Interviewer: The target is a reverse transcriptase RNase H-like domain-containing protein from Sesamum, possibly just one domain: MQRVHELKQVCNNLPKLAIPQDEDELVVYTDANDYRWAAVLMKKTTTGEEPCRYTGGLFTEQQAQMWHINEKEFFAVWKAFKKWPLFLLAKEFTLKVDNTNVKVFLKNKLESKIEKTCIIRWQAECQYYCYNIVVIKSHENVLADFLTRDGGI

The starting design is a 63-residue minibinder: LSFLSRKQLILVQKIAMMGYKKYKAKYGVNGPIAKAYKALLKKLHRIAIEFVKKYGDEDDDDQ

Predicted complex (target, then binder):
């Protein structure tokens, strides 16, 4: 209850969010469903996490039809990295996801005759970044999940 | 470095980060080479922040 109220206050103020500073720890949250994806860039302070940026969108009809949900969730990660390279290429950050298959796509050797060409390419592009993956429970991914719903970006 | 375009700045950051990751893995995070790369990344970060303050963080080609 208190967490939901805090998230509503943060969402109402998203257009005025500050630029992360050198000393801020960065945390990226991502989520996807069958037709929407979202990502949130957070900075971690002594009082908690504050949103800095968000992004998201609809999958095309072809993407929604052709991609498995795990691939859609990996797409959200790749899009977040591509959206914020000026922040995320600067230092190690934390990536928080609620899907263990995203960790497989990011860290494991992928077979080109099994995986789509775009999955292999996204994995290669993510290798430019330095990050720690934390798998979280779905109820801990509230803001990214919220952004995949009716009020989507 | 402050004269770099967005694409050039990102490229330099990628090269620096790949160097950091390589030498962190090879000799540890406290090795002199990884520390040198981390110092470079810190300078590039300051440049990137100033770039964002002046021009924003959006990619014009993000379609």
């Amino acid at each position: 209850m208190q967490r939901v109220h805090e998230l509503k206050q943060v969402c109402n103020n998203l257009p005025k969010l500050a630029i992360p500073q050198d000393e801020d720890e960065l945390v990226v949250y991502t989520d996807a469903n069958d037709y929407r994806w979202a990502a949130v860039l957070m900075k971690k302070t002594t009082t908690g996490e504050e949103p800095c940026r968000y992004t998201g969108g609809l999958f095309t009809e072809q993407q929604a039809q052709m991609w498995h949900i795990n691939e859609k969730e990996f797409f959200a990660v790749w899009k977040a990295f591509k959206k914020w390279p000026l922040f995320l290429l600067a230092k190690e950050f934390t990536l928080k996801v609620d899907n263990t298959n995203v960790k497989v796509f990011l860290k494991n050797k992928l077979e080109s005759k099994i995986e789509k060409t775009c999955i292999i390419r996204w994995q290669a592009e993510c290798q430019y970044y330095c990050y720690n993956i934390v798998v979280i429970k779905s109820h801990e991914n509230v803001l990214a999940d919220f952004l995949t719903r009716d009020g989507g970006i | 470095l402050s004269f770099l375009s967005r694409k050039q700045l990102i490229l330099v950051q990628k090269i620096a980060m790949m160097g950091y990751k390589k030498y962190k893995a090879k000799y540890g995070v406290n090795g002199p080479i990884a520390k040198a790369y981390k110092a470079l990344l810190k300078k590039l970060h300051r440049i990137a922040i100033e770039f964002v303050k002046k021009y924003g963080d959006e990619d014009d080609d993000d379609q």

Where do they meet?

Designer: The binder's first helix lies along target P85, L86, L89 and Y128, reaching E92 and C130. Its second helix covers target I19, D22, L86, F87 and A90, and the following loop meets target R53. All structures here are computed models, and the binding outcomes are predictions from them, not measurements.

Interviewer: What happens with the binder mutant R6P+Q13M+K21R+L41R?

Designer: It is predicted to weaken binding greatly, with no reliable placement on the target. Originally, binder K21 hydrogen-bonds to the backbone of target Q127 and Y129. Arginine might fit differently there, and proline could disturb the first helix, but the causes can't be separated.

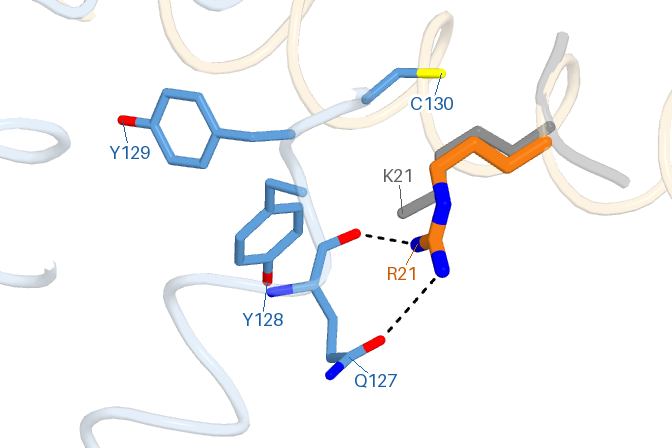
Binder K21R beside target Q127 to C130, with the old side chain gray, the new one orange and target residues blue. These views use one predicted model apiece and draw its polar contacts as dashes; the description keeps to bonds found in a majority of the models.

Interviewer: And K21N+R46H+A48L+I49L?

Designer: Those replacements are also predicted to weaken binding severely, leaving the pose uncertain. Asparagine may be too short for binder K21's hydrogen bonds, while the leucines reshape the surface facing target I19, L86 and F87.

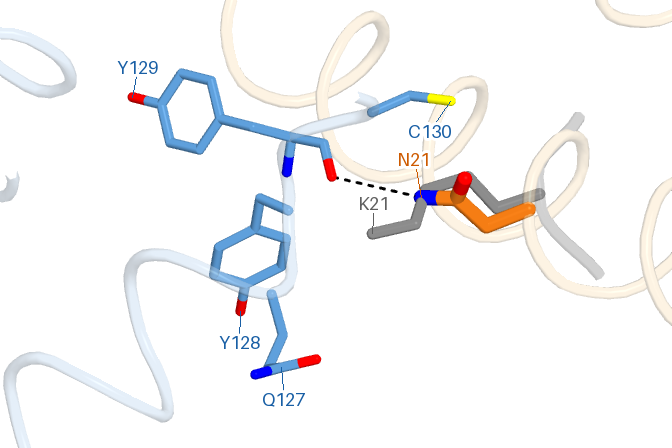
Binder K21N beside target Q127 to C130.

Interviewer: What about D57Y, in the loop?

Designer: Predicted binding is about the same. Tyrosine gives up aspartate's salt bridge to target R53 but rests against R53 and F87, so packing may compensate for the charge. The starting sequence remains the best design so far.

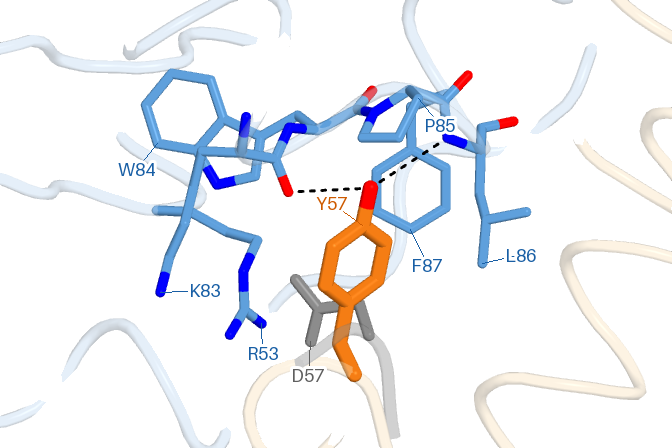
Binder D57Y near target R53 and F87.

Interviewer: How does M18F+L41H+D57S+E58Q fare?

Designer: It is expected to weaken binding sharply, and no dependable complex emerges. The loop loses acidic groups near target R53 and K83, and a rigid ring replaces the methionine against target Y128. Either could matter.

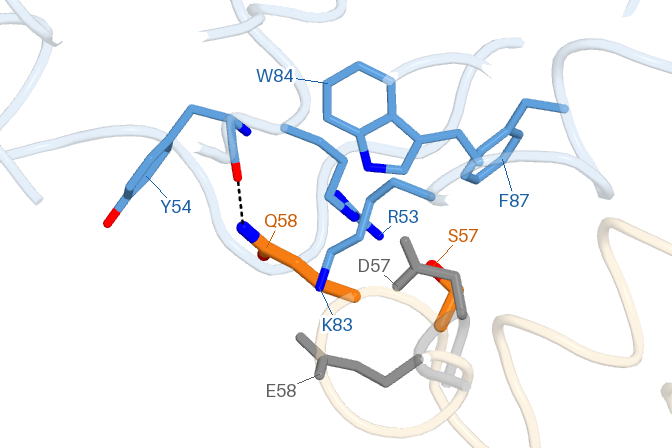
Binder D57S+E58Q near target R53, K83 and F87.

Interviewer: Suppose we take R6E+I10V+K14R+E58L.

Designer: This mutant is predicted to weaken binding substantially. Yet valine keeps isoleucine's contacts with target P85 and L86, and arginine keeps lysine's with target L89 and Y128. Binder D57 leaves target F87, but other contacts form, so the interface offers no clear explanation.

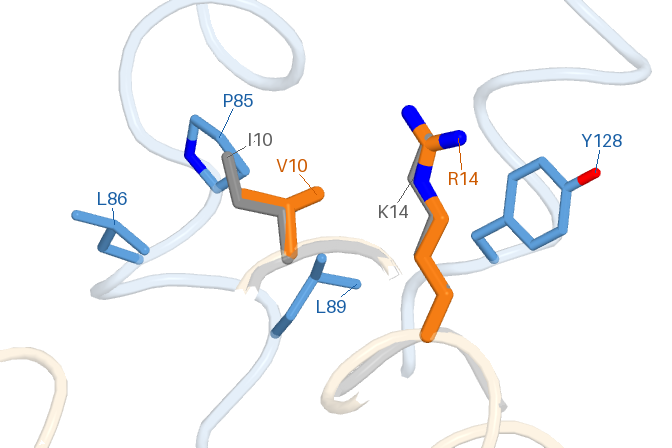
Binder I10V+K14R near target P85, L86, L89 and Y128.

Interviewer: And Q13M by itself?

Designer: That replacement is predicted to strengthen binding. Glutamine packs against target L89, whereas methionine spreads across L86, L89 and A90. A flexible nonpolar chain probably suits this greasy patch better than an amide. Binder K14 also gains a salt bridge to target E125, though binder I10 and M17 lose some packing. This becomes the best design so far, and M13 carries forward.

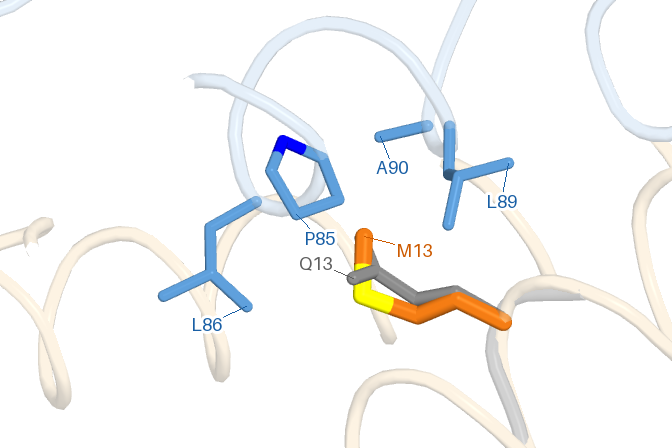
Binder Q13M near target L86, L89 and A90.

Interviewer: On that background, what does L9S+Y20L+V52Q+E58D do?

Designer: It is predicted to weaken binding drastically, without a trustworthy pose. Binder L9 and V52 both cover target L86, and polar substitutes plausibly suit it poorly. Leucine also cannot make binder Y20's hydrogen bond to target E92.

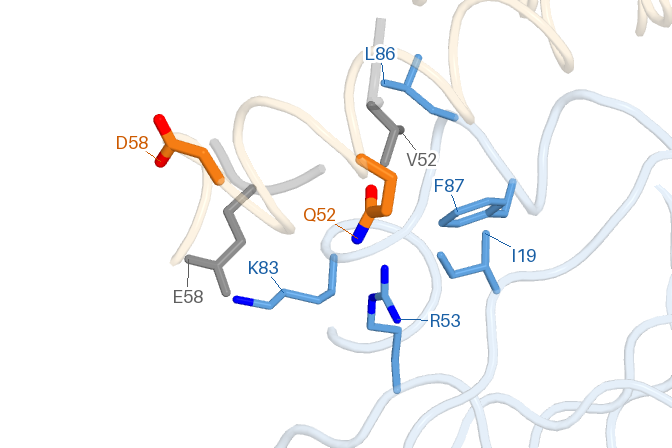
Binder V52Q+E58D near target I19, K83, L86 and F87.

Interviewer: What about reversing a charge with K53E?

Designer: Predicted binding hardly moves. Lysine and glutamate both merely graze target I19, which may be why the charge matters little. The Q13M mutant is still the best design so far.

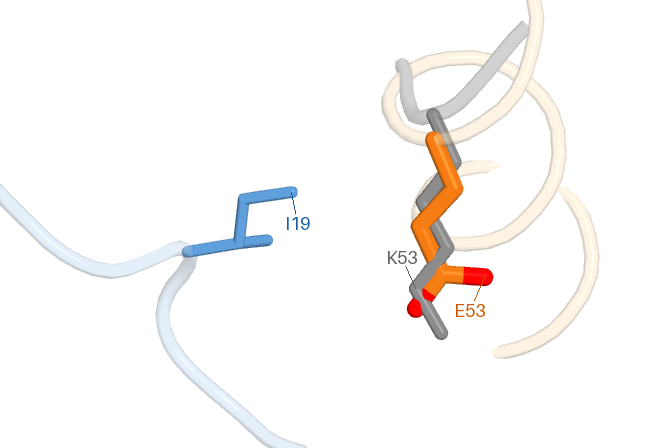
Binder K53E near target I19.

Interviewer: How about R6K+M17R+M18K+K38R?

Designer: Together they are predicted to weaken binding considerably. At binder position 17, arginine hydrogen-bonds to the backbone of target L89 and A90 but drops methionine's packing on K91. Lysine at 18 only brushes target Y128, and binder Y20 loses target E92. The new hydrogen bonds may not repay the lost packing and the cost of burying charge.

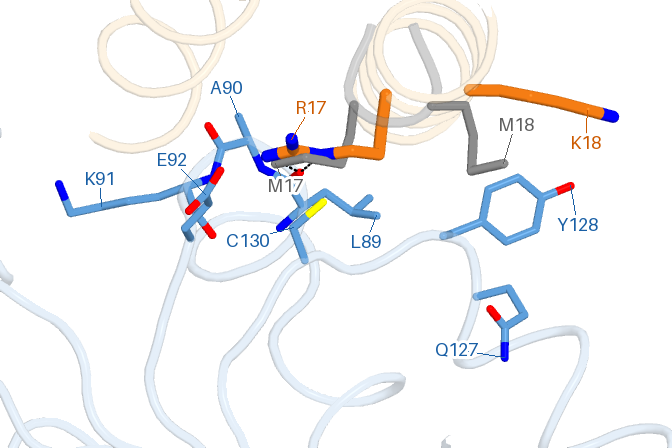
Binder M17R+M18K near target L89, A90, K91 and Y128.

Interviewer: What does K24Q do?

Designer: It leaves predicted binding essentially unchanged. Lysine's salt bridge to target E92 disappears, as does binder Y20's hydrogen bond there, while binder I10 gains packing on target L86 and L89. The bridge seems dispensable, but the replacement isn't kept.

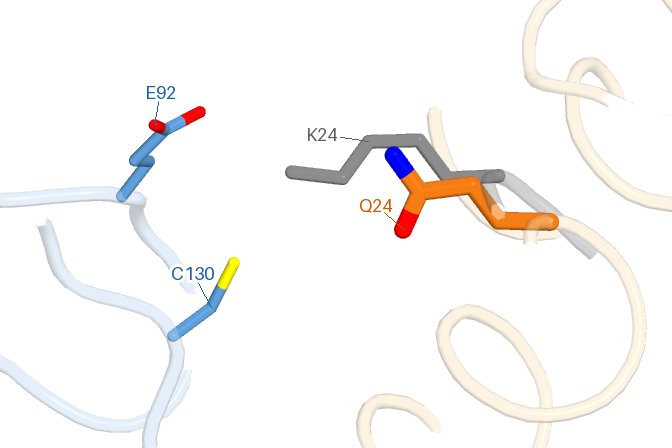
Binder K24Q near target E92 and C130.

Interviewer: And I10M+M17L+K21V+D62E?

Designer: That combination is expected to weaken binding heavily, and its position on the target is unresolved. Valine's side chain cannot reproduce binder K21's hydrogen bonds, and branched leucine may fit against target K91 and C130 less well than methionine. Neither idea is tested alone.

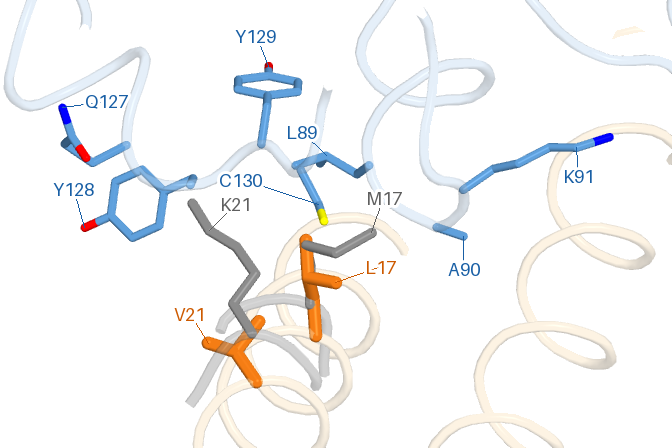
Binder M17L+K21V near target K91, Q127, Y129 and C130.

Interviewer: What about V52I?

Designer: No real change in binding is predicted. Isoleucine retains valine's contacts with target L86 and F87 but not I19, and binder I49 slips off F87. The extra carbon appears tolerated without helping, so valine stays.

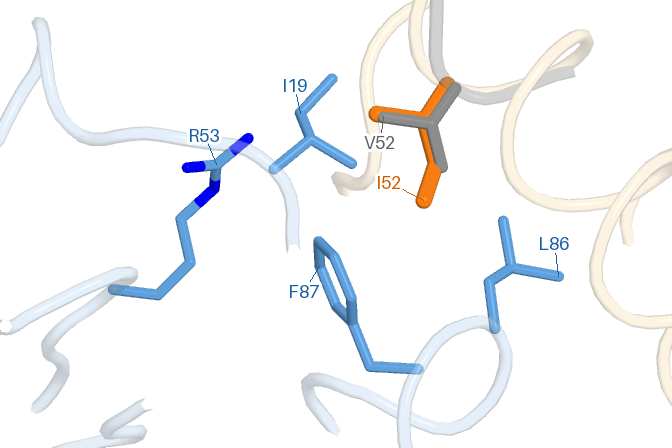
Binder V52I near target I19, L86 and F87.

Interviewer: How does L9I+M13I+K14A+D62Y compare?

Designer: It is predicted to weaken binding markedly. Isoleucine at binder position 13 keeps target L89 and A90 but misses L86. Alanine at 14 loses target Y128 and E125 and scarcely reaches L89, while tyrosine forfeits binder D62's salt bridge to target K83. These losses may add up.

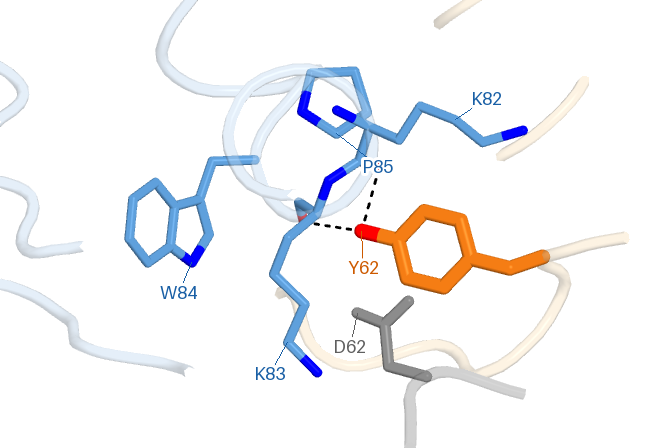
Binder D62Y near target K82 and K83, with the old binder laid onto the new pose.

Interviewer: And K14Q alone?

Designer: Binding is predicted to stay about level. Glutamine loses the salt bridge to target E125 but still lies against L89 and Y128, suggesting the charge is optional. The best design so far keeps its lysine.

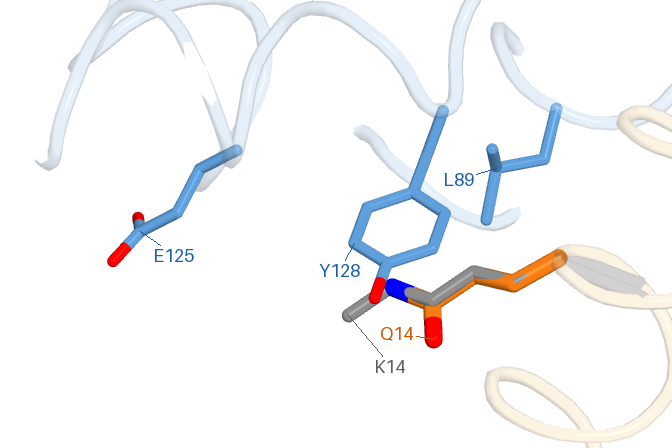
Binder K14Q near target L89, E125 and Y128.

Interviewer: What happens with L9F+K21Y+L41I+E58W?

Designer: The mutant is predicted to weaken binding greatly, with no convincing docked arrangement. Rings might crowd the places where binder L9 meets target L86 and binder K21 meets target Y129. Tryptophan also cannot keep binder E58's salt bridge to target K83.

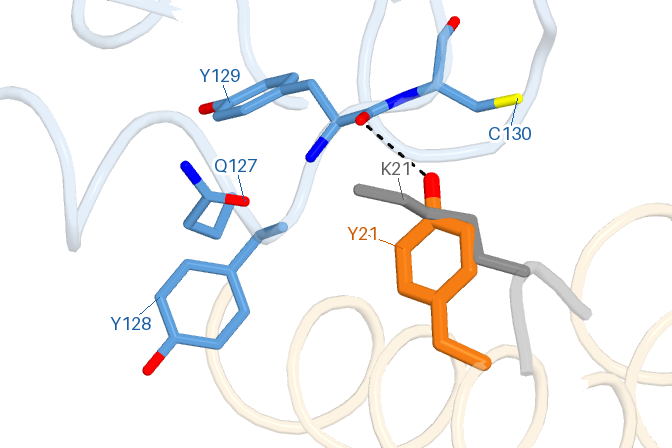
Binder K21Y beside target Q127 to C130.

Interviewer: And K42R+H45Y+D57E+E58D?

Designer: This set is predicted to strengthen binding. Histidine at binder position 45 hydrogen-bonds to target D22 and packs against D22 and A90. Tyrosine instead bonds to the backbone of target P20, keeps that packing, and extends over P20, Q21, F87 and K91. The longer E57 adds a salt bridge to target K16 while retaining R53. D58 preserves the bridge to target K83, and R42 just grazes target D22.

The ring's broader fit and the acid's longer reach are plausible causes, though neither is isolated. All four replacements carry forward into the new best design so far.

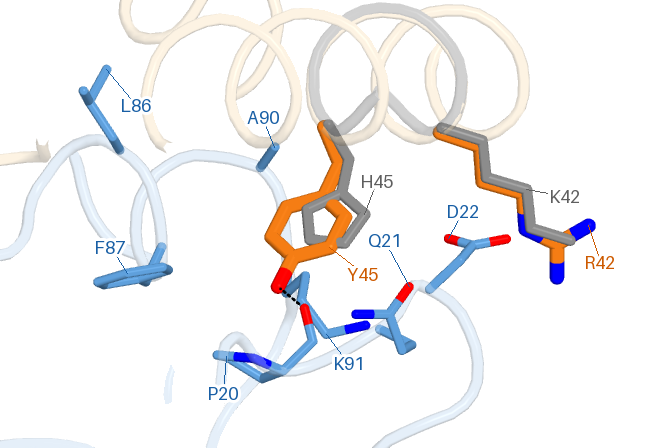
Binder H45Y+K42R near target P20, Q21, D22, F87, A90 and K91.

Interviewer: From there, what about K14R+M17Q+A48V+I49A?

Designer: It is predicted to weaken binding by a wide margin. Alanine abandons binder I49's contacts with target I19 and F87. Glutamine at 17 trades packing on target A90 and K91 for hydrogen bonds to the backbone of L89 and K91. Binder R14 and V48 keep their predecessors' partners, but binder L9 leaves target L86. Lost nonpolar contact is a likely contributor.

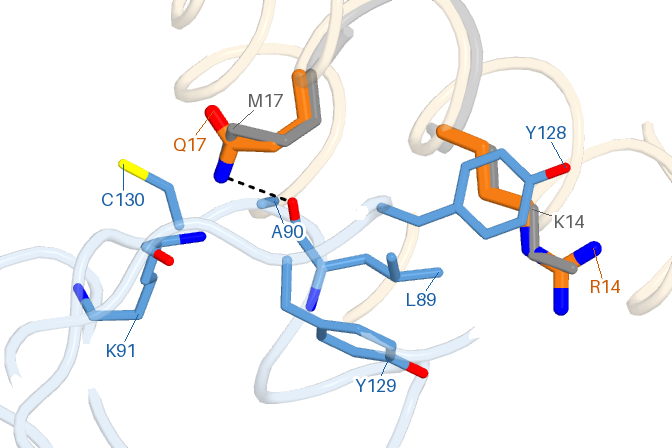
Binder M17Q+K14R near target L89, K91, Y128 and C130.

Interviewer: And K53E on this background?

Designer: Again, predicted binding is practically unchanged. Either side chain only skims target I19, and the replacement is not retained.

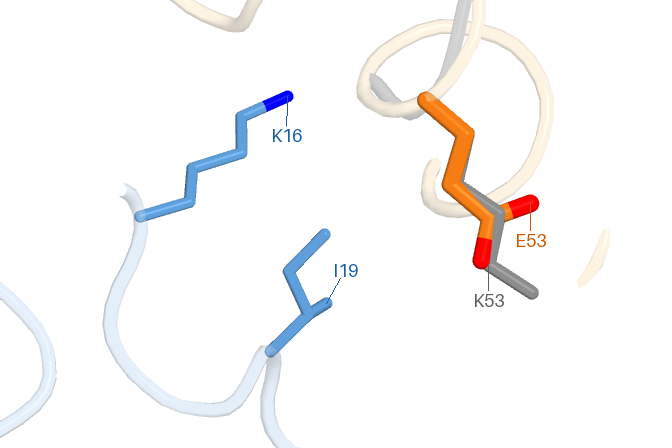
Binder K53E near target K16 and I19.

Interviewer: Which design comes out best overall?

Designer: Q13M+K42R+H45Y+D57E+E58D, which is predicted to strengthen binding greatly over the start and has a confidently modeled interface: LSFLSRKQLILVMKIAMMGYKKYKAKYGVNGPIAKAYKALLRKLYRIAIEFVKKYGEDDDDDQ

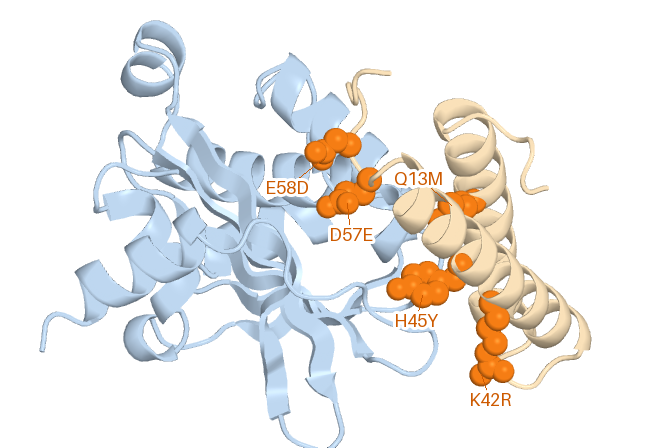
The final complex, with the target pale blue, the binder pale orange and side chains that differ from the start as orange spheres.

Interviewer: So what does this target want from a binder?

Designer: The predictions favor nonpolar coverage of target I19, L86, F87, L89 and A90, supplied by binder L9, I10, M13, A48, I49 and V52. Methionine at 13 has the clearest support, because it helps on its own. The best model also has binder M17 against target C130, M18 against target Y128, and K21 reaching the backbone of target Q127 and Y129. Every mutant altering those positions fares much worse, though always with other replacements present.

Elsewhere, the favored combination has tyrosine at binder position 45, reaching the backbone of target P20, and acids at 57 and 58, facing target K16, R53 and K83. Individual charges at binder positions 14, 24, 53 and 57 appear negotiable. The predictions argue against combinations that shrink the nonpolar side chains or make them polar, even when new hydrogen bonds appear in exchange.